# Reading a nanobody interface with carbamate kinase

The starting design is a nanobody (VHH) modelled against a carbamate kinase sequence from Lactobacillus. All structures and binding effects here are computed predictions, and experiments might show something different.

Target sequence: MAEDINADELVILTTVDNAYLNYRKEDQQTIVKVTVDQLKQYLNEGHFVEGSMKPKIEAAIEFTEKTGNSTIITSLKNAAKLNDGVGTIVYN

Starting design: EVQLVESGGGLVQPGRSLTLSCAASGFPVSTSVMGWYRQAPGKQRELVAAILGDETGEADSVKGRFTISRDNAKNSIYLQMNSLRPEDTALYYCARHPGESMGPASAYWGQGTQVTVSS

Backbone model:
């Protein structure tokens, strides 16, 4: 039932469970749920590492803008367990 | 040329086991996000299990019963299905995902193999 609703969502895998603000800094904070517009602002502010998280953030923005469907950024184990509320959820 | 060929489906009684195979060609399974999905009649395709490198994951609905595995030498993935239930009845698809993605929206699909669990 819930999995049928998620059939149109994109999942982007990373080695960590979420995307973060101020990654690898003292004030690092977890991004749980975020709009495309806010995520673009975080991207411009330099919160995401090139060659790893940054391309994943860009892909999430592109998919969600183009389709209107959510993108989830999370680890393999979380994504395969289909747990509600895990990962960073990008929505329009 | 990328191809995925599933096999091993069939009619089985509840409580029994079945192993699905997916032979891949045109790309190495060892460096790809690979998954098993299933689609029951009237439902959308849902993730069952996934593998990337040394990590695996299974959907909560099949955890403890289904196990995904990979044989790099045969360029194949497998789904071991134990303690089968009627609600596991579905068309099962092998999937390859580009980059480090998952979910039906990004998948390249095989043609599927039918699993029917019935008395």
């Amino acid at each position: 039932m819930a999995e049928d609703i998620n059939a149109d969502e994109l999942v982007i895998l990373t080695t960590v469970d979420n995307a973060y603000l101020n990654y690898r800094k003292e004030d690092q904070q977890t991004i749980v749920k975020v709009t495309v517009d806010q995520l673009k602002q975080y991207l411009n502010e330099g919160h995401f590492v090139e060659g790893s998280m940054k391309p994943k953030i860009e892909a999430a923005i592109e998919f969600t803008e183009k389709t209107g469907n959510s993108t989830i950024i999370t680890s393999l184990k979380n994504a395969a367990k289909l747990n509600d509320g895990v990962g960073t959820i990008v929505y329009n | 040329e990328v191809q995925l060929v599933e096999s091993g489906g069939g009619l089985v009684q509840p409580g029994r086991s079945l192993t699905l195979s997916c032979a891949a060609s045109g790309f190495p399974v060892s460096t790809s996000v690979m998954g098993w999905y299933r689609q029951a009649p009237g439902k959308q395709r849902e993730l069952v299990a996934a593998i990337l490198g040394d990590e695996t994951g299974e959907a909560d609905s099949v955890k403890g019963r289904f196990t995904i595995s990979r044989d790099n030498a045969k360029n194949s993935i497998y789904l071991q299905m134990n303690s089968l239930r009627p609600e596991d009845t579905a068309l099962y698809y092998c999937a390859r995902h580009p980059g480090e993605s998952m979910g039906p929206a990004s998948a390249y699909w095989g043609q599927g193999t039918q699993v029917t669990v019935s008395s």

Residues are numbered sequentially along each chain, not by an antibody scheme. The binder's CDR3 loop lies along a target strand, where Glu100 and Met102 make backbone hydrogen bonds with target Leu13 and Val11, respectively. CDR2 meets the target helix spanning Leu76 to Lys81. The binder's Val33, in CDR1, rests on target Leu13, and its framework Leu47 on target Ala80.

## CDR2 and CDR3 at the strand and helix

Binder Glu55, in CDR2, grazes target Leu76, while Ser101, in CDR3, brushes target Leu10, Val11 and Leu13. Could you tell whether E55R with S101G improves predicted affinity?

No, predicted affinity drops, and the start remains the working design. No reliable binding pose emerges. Glycine may loosen CDR3, but the two mutations' effects cannot be separated.

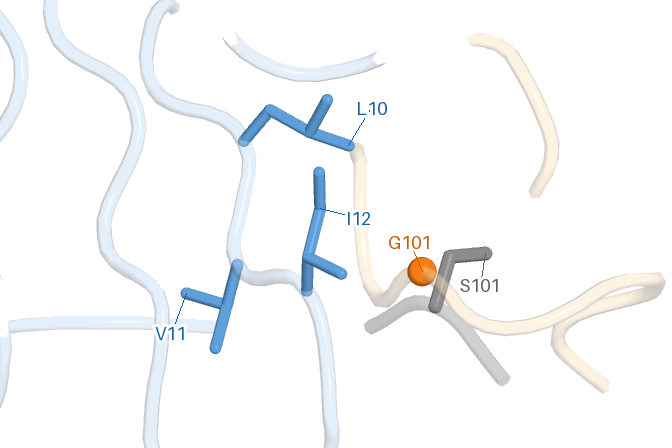
S101G beside target Leu10, Val11 and Ile12, with the old side chain gray, the new one orange and target residues blue. In every panel, a dashed line is a polar contact in that particular model; only those that persist from model to model count as bonds in the text.

Binder Leu52, in CDR2, only skims target Leu76. How would you classify the modelled effect of L52W on affinity: enhancing, neutral or detrimental?

Neutral, so it is not kept. The indole settles against target Leu13 and Thr14, but binder Ala59 loses its backbone hydrogen bond with target Ala80. Gain and loss may cancel.

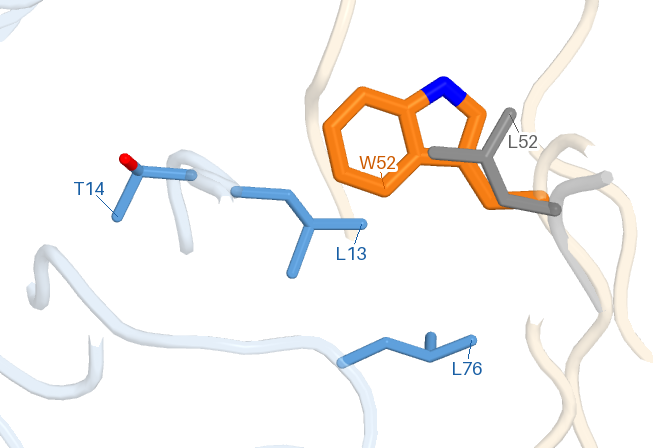
L52W with target Leu13, Thr14 and Leu76.

Binder Ile51, in CDR2, has no lasting target contact, whereas Glu100 adds a salt bridge with target Lys56 to its backbone bond. In which direction does I51F with E100Y push predicted binding?

Steeply downward, and the pair is discarded. The binder cannot be placed with confidence. Tyrosine lacks the charge for that salt bridge, a plausible cost, though phenylalanine could also disturb CDR2.

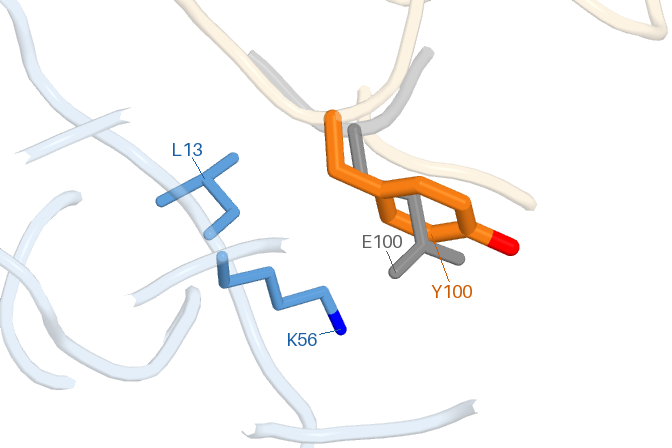
E100Y with target Leu13 and Lys56.

Binder Ala105, in CDR3, rests against target Phe63. Can you tell whether A105R damages the interface?

No, binding is predicted to hold, and the working design stays. Arginine merely brushes target Thr67 and Asn69, while binder Met102 loses its packing with target Val11, Leu76 and Ala79. Those contacts and the alanine's appear dispensable here.

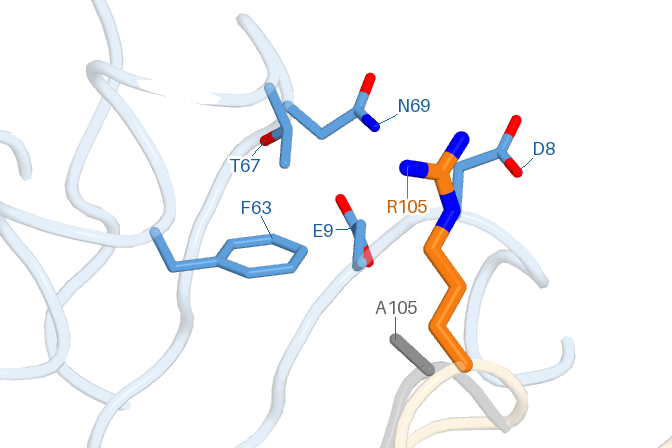
A105R with target Asp8, Glu9, Phe63, Thr67 and Asn69.

In the binder's CDR3, Met102 lies against target Val11, Leu13, Leu76 and Ala79, and Pro104 against target Ala7. Does M102I with P104I confer improved recognition?

No, computed recognition is about the same, and the pair is not adopted. Ile102 keeps the backbone bond and packs only against target Val11 and Leu13, while Ile104 takes over proline's contact. A level result could mean two neutral mutations or two opposing ones.

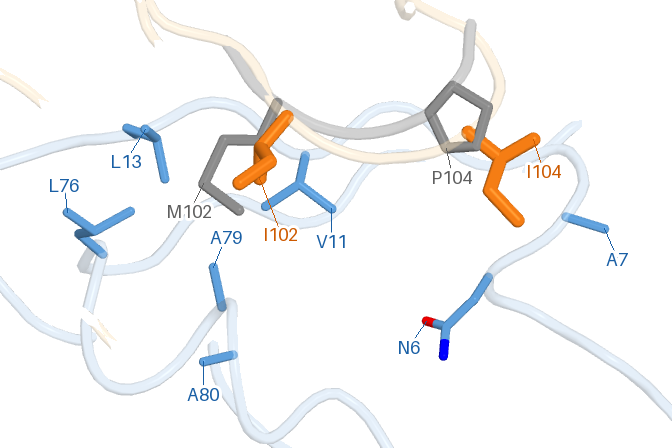
M102I and P104I with target residues including Ala7, Val11, Leu13 and Leu76.

M102W puts a rigid double ring where the binder's flexible methionine touches both the target strand and helix. Does this design show enhanced affinity over the working design?

No, predicted affinity is greatly diminished, so methionine stays. No trustworthy pose is found. The site is hydrophobic, but probably too cramped for tryptophan.

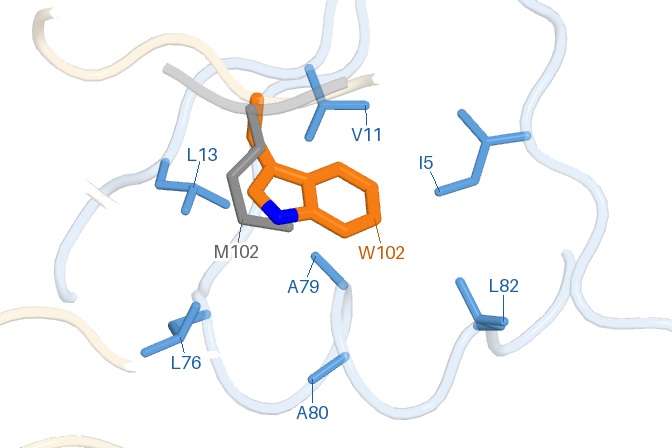
M102W with target residues including Val11, Leu13, Leu76 and Ala79.

Binder Thr56, in CDR2, has a backbone hydrogen bond to target Lys77, and Ser101 lightly touches the target strand. Would you expect T56P with S101E to improve affinity?

No, computed affinity drops, and neither is kept. The pose is uncertain. Proline restricts the backbone and lacks an amide hydrogen, while glutamate brings charge near hydrophobic side chains, so either could be responsible.

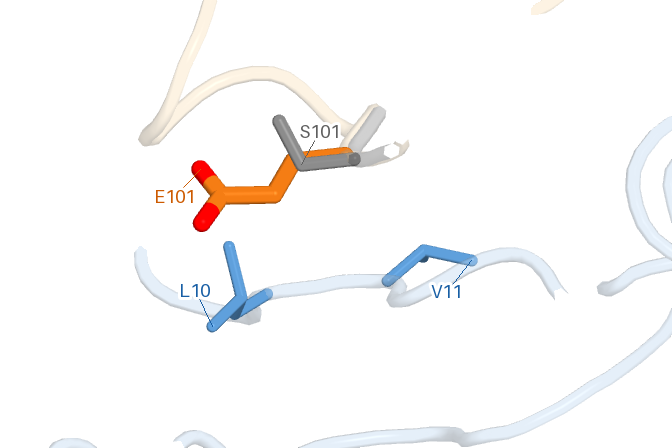
S101E with target Leu10 and Val11.

P104W replaces the binder proline resting on target Ala7. Is its predicted effect on affinity enhancing, neutral or detrimental?

Neutral, and proline stays. Tryptophan finds no consistent partner, and binder Met102 again loses its packing with target Val11, Leu76 and Ala79. Position 104 seems to tolerate bulk without making use of it.

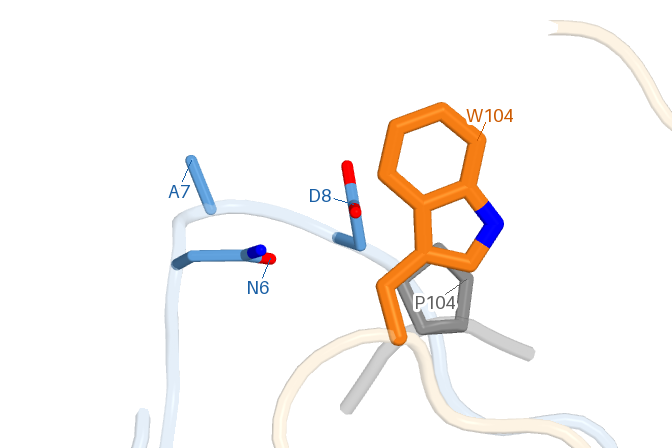
P104W with target Asn6, Ala7 and Asp8.

M102I now comes alone, replacing the binder methionine that spans target Val11, Leu13, Leu76 and Ala79. Which way does it push modelled binding?

Upward, and this becomes the working design. Isoleucine retains the backbone bond and the packing with target Val11 and Leu13 but gives up the helix, so contacts alone do not explain the gain. Its compact, beta-branched side chain may favor the extended backbone needed for strand pairing. By comparison, P104I apparently offsets this benefit in the earlier pair.

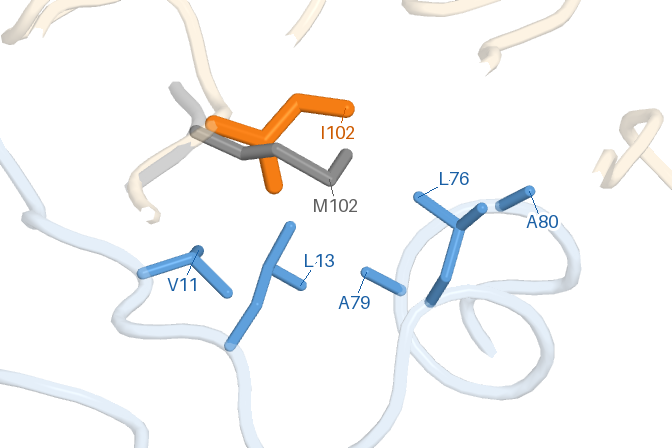
M102I with target Val11, Leu13, Leu76, Ala79 and Ala80.

## CDR2 facing the helix

Binder Glu58 just reaches target Ala80 and Lys81. Would you say E58Y damages the interface?

No, predicted binding holds, though the mutation is not carried forward. Tyrosine touches the same residues just as lightly. Binder Ala50 gains packing against target Leu76 while binder Thr56 loses its bond to target Lys77, perhaps an even trade.

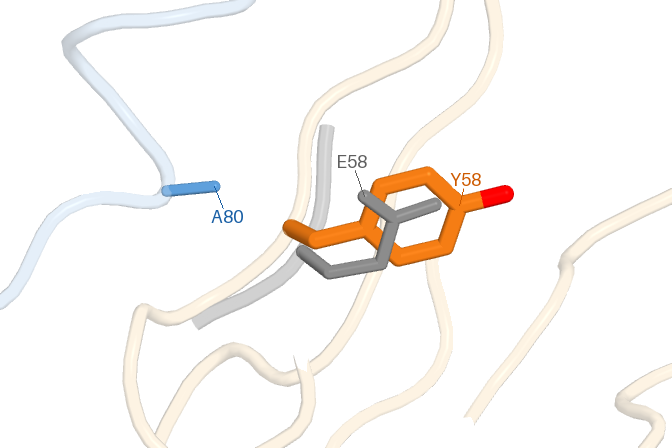
E58Y with target Ala80.

In the working design, binder Ala50 makes only glancing contact with target Leu76. Does A50V confer improved recognition?

No, modelled recognition worsens, so alanine stays. Valine does pack against target Leu76, and binder Ile102 reaches target Ala79, but Thr56 loses its hydrogen bond. E58Y tolerates that same loss, so crowding by the branched side chain may be the better explanation.

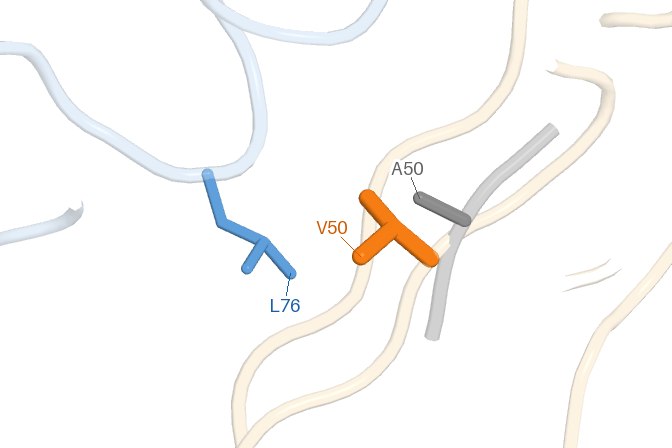
A50V with target Leu76.

A50F exchanges the same binder methyl group near target Leu76 for an aromatic side chain. Does this design show enhanced affinity over the working design?

No, computed affinity is sharply diminished, and the design is dropped. It has no dependable pose. A larger penalty for a larger side chain suggests limited room.

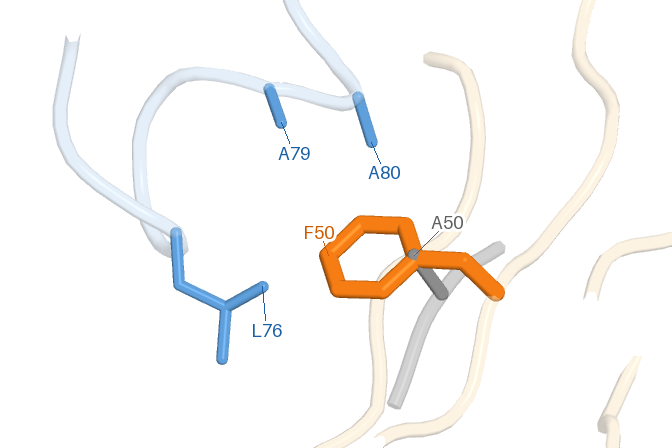
A50F with target Leu76, Ala79 and Ala80.

A50Y gives that binder position, at the edge of target Leu76, a ring bearing a hydroxyl. Could you tell whether it improves affinity?

No, predicted affinity drops heavily, and alanine remains. Again the binder has no clear placement. A polar tip presumably cannot compensate for a ring that does not fit.

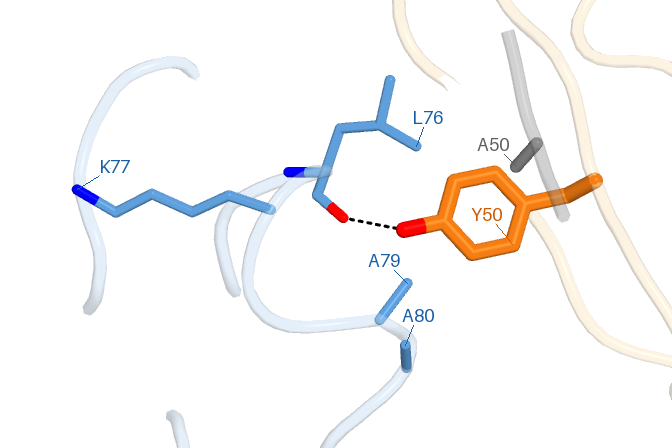
A50Y with target Leu76, Lys77, Ala79 and Ala80.

## The target strand and its flanking loops

Binder Ser106, in CDR3, grazes target Leu10. Would you class the computed effect of S106V on affinity as enhancing, neutral or detrimental?

Neutral, so serine stays. Valine packs against target Leu10, a reasonable hydrophobic match that seems to add too little to matter.

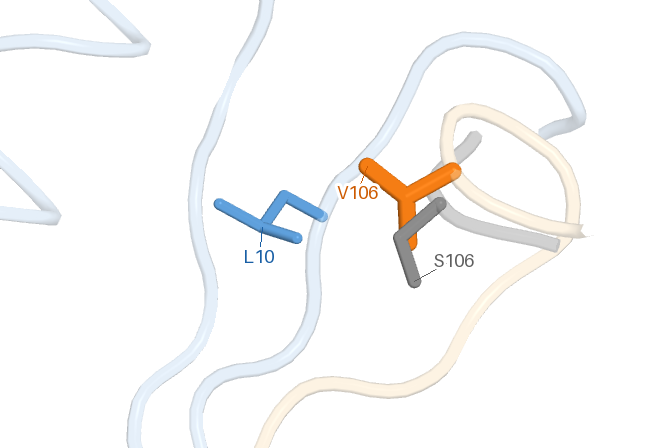
S106V with target Leu10.

Binder Leu52 lightly touches target Leu13 and Leu76, and Ser101 skims the target strand from Leu10 to Leu13. In which direction does L52W with S101V push predicted binding?

Upward, and both join the working design. Trp52 lies against target Leu13 and Thr14, Val101 against target Leu10, Val11 and Ile12, and binder Ala50 now against target Leu76. Hydrophobic, strand-favoring valine plausibly suits this surface better than serine. L52W alone is neutral in the starting design, which hints at a role for valine, but S101V is not tested alone and the two may cooperate.

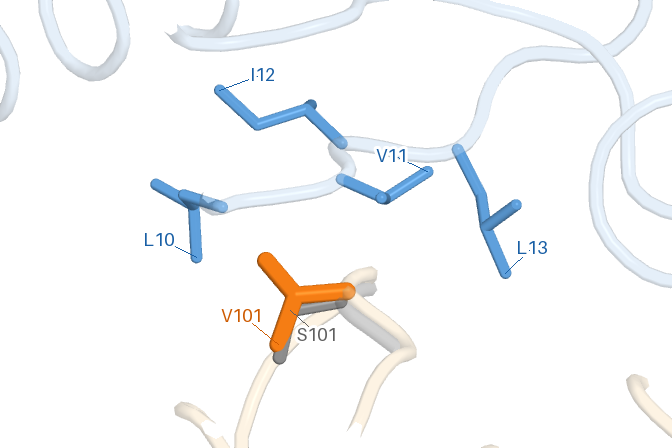
S101V with target Leu10, Val11, Ile12 and Leu13.

Binder Gly103, in CDR3, has no side chain and no stable target contact. Can you tell whether G103R damages the interface?

No, binding is predicted to benefit, and the mutation enters the working design. Arginine forms a salt bridge with target Asp8 and packs against target Leu10 and Phe63. Its charged tip and long aliphatic stem probably suit this mixed patch. Elsewhere, binder Glu55 gains packing with target Leu76, while binder Thr56 loses its hydrogen bond and Ile102 its packing with target Val11.

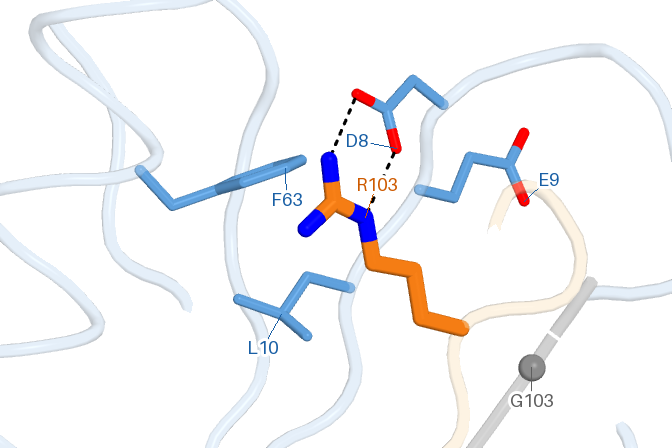
G103R with target Asp8, Glu9, Leu10 and Phe63.

Binder Ile102 now bonds to the backbone of target Val11 and leans on target Leu13. Does I102M confer improved recognition in this setting?

No, predicted recognition worsens, and isoleucine stays. Methionine makes the same contacts, so they cannot account for the difference. The result again fits the idea that beta branching steadies this stretch of backbone.

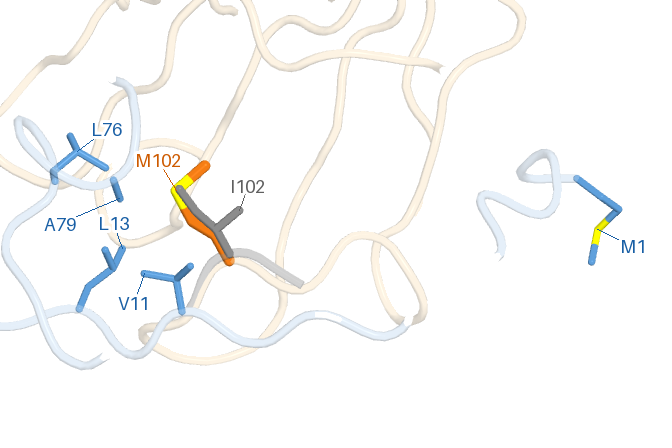
I102M with target Met1, Val11, Leu13, Leu76 and Ala79.

## The whole interface

The best design in the series carries L52W, S101V, M102I and G103R. Its predicted binding is far better than the start's, and its interface is modelled with confidence.

Final design: EVQLVESGGGLVQPGRSLTLSCAASGFPVSTSVMGWYRQAPGKQRELVAAIWGDETGEADSVKGRFTISRDNAKNSIYLQMNSLRPEDTALYYCARHPGEVIRPASAYWGQGTQVTVSS

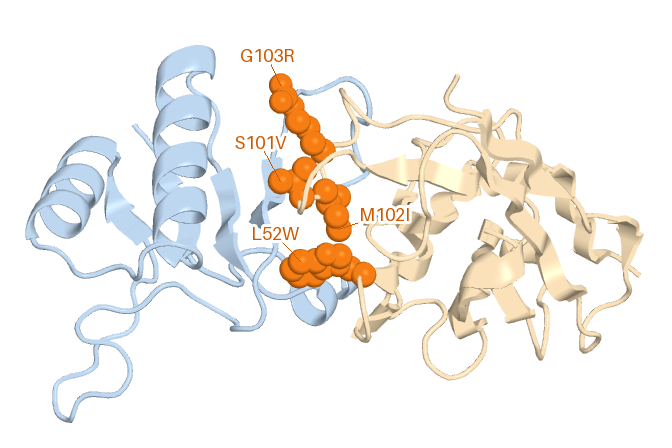
The final complex, with the target pale blue, the binder pale orange and side chains that differ from the start as orange spheres.

The predictions favor a CDR3 that pairs its backbone with target Val11 and Leu13. Along it, they favor an acidic residue at 100 facing target Lys56, compact beta-branched hydrophobic residues at 101 and 102, and arginine at 103 to reach target Asp8, Leu10 and Phe63. In CDR2, tryptophan at 52, alongside Val101, covers target Leu13, Thr14 and Leu76, while position 50 fares best as small alanine. Binder Val33 and Leu47 supply supporting hydrophobic contacts.

The predictions argue against enlarging binder position 50 or placing tryptophan at 102. Less certainly, since these mutations come in pairs, they disfavor removing the charge at 100, placing glycine or glutamate at 101, or putting proline at 56. The single mutations at 58, 104, 105 and 106 change little, and an added contact does not by itself mean stronger predicted binding.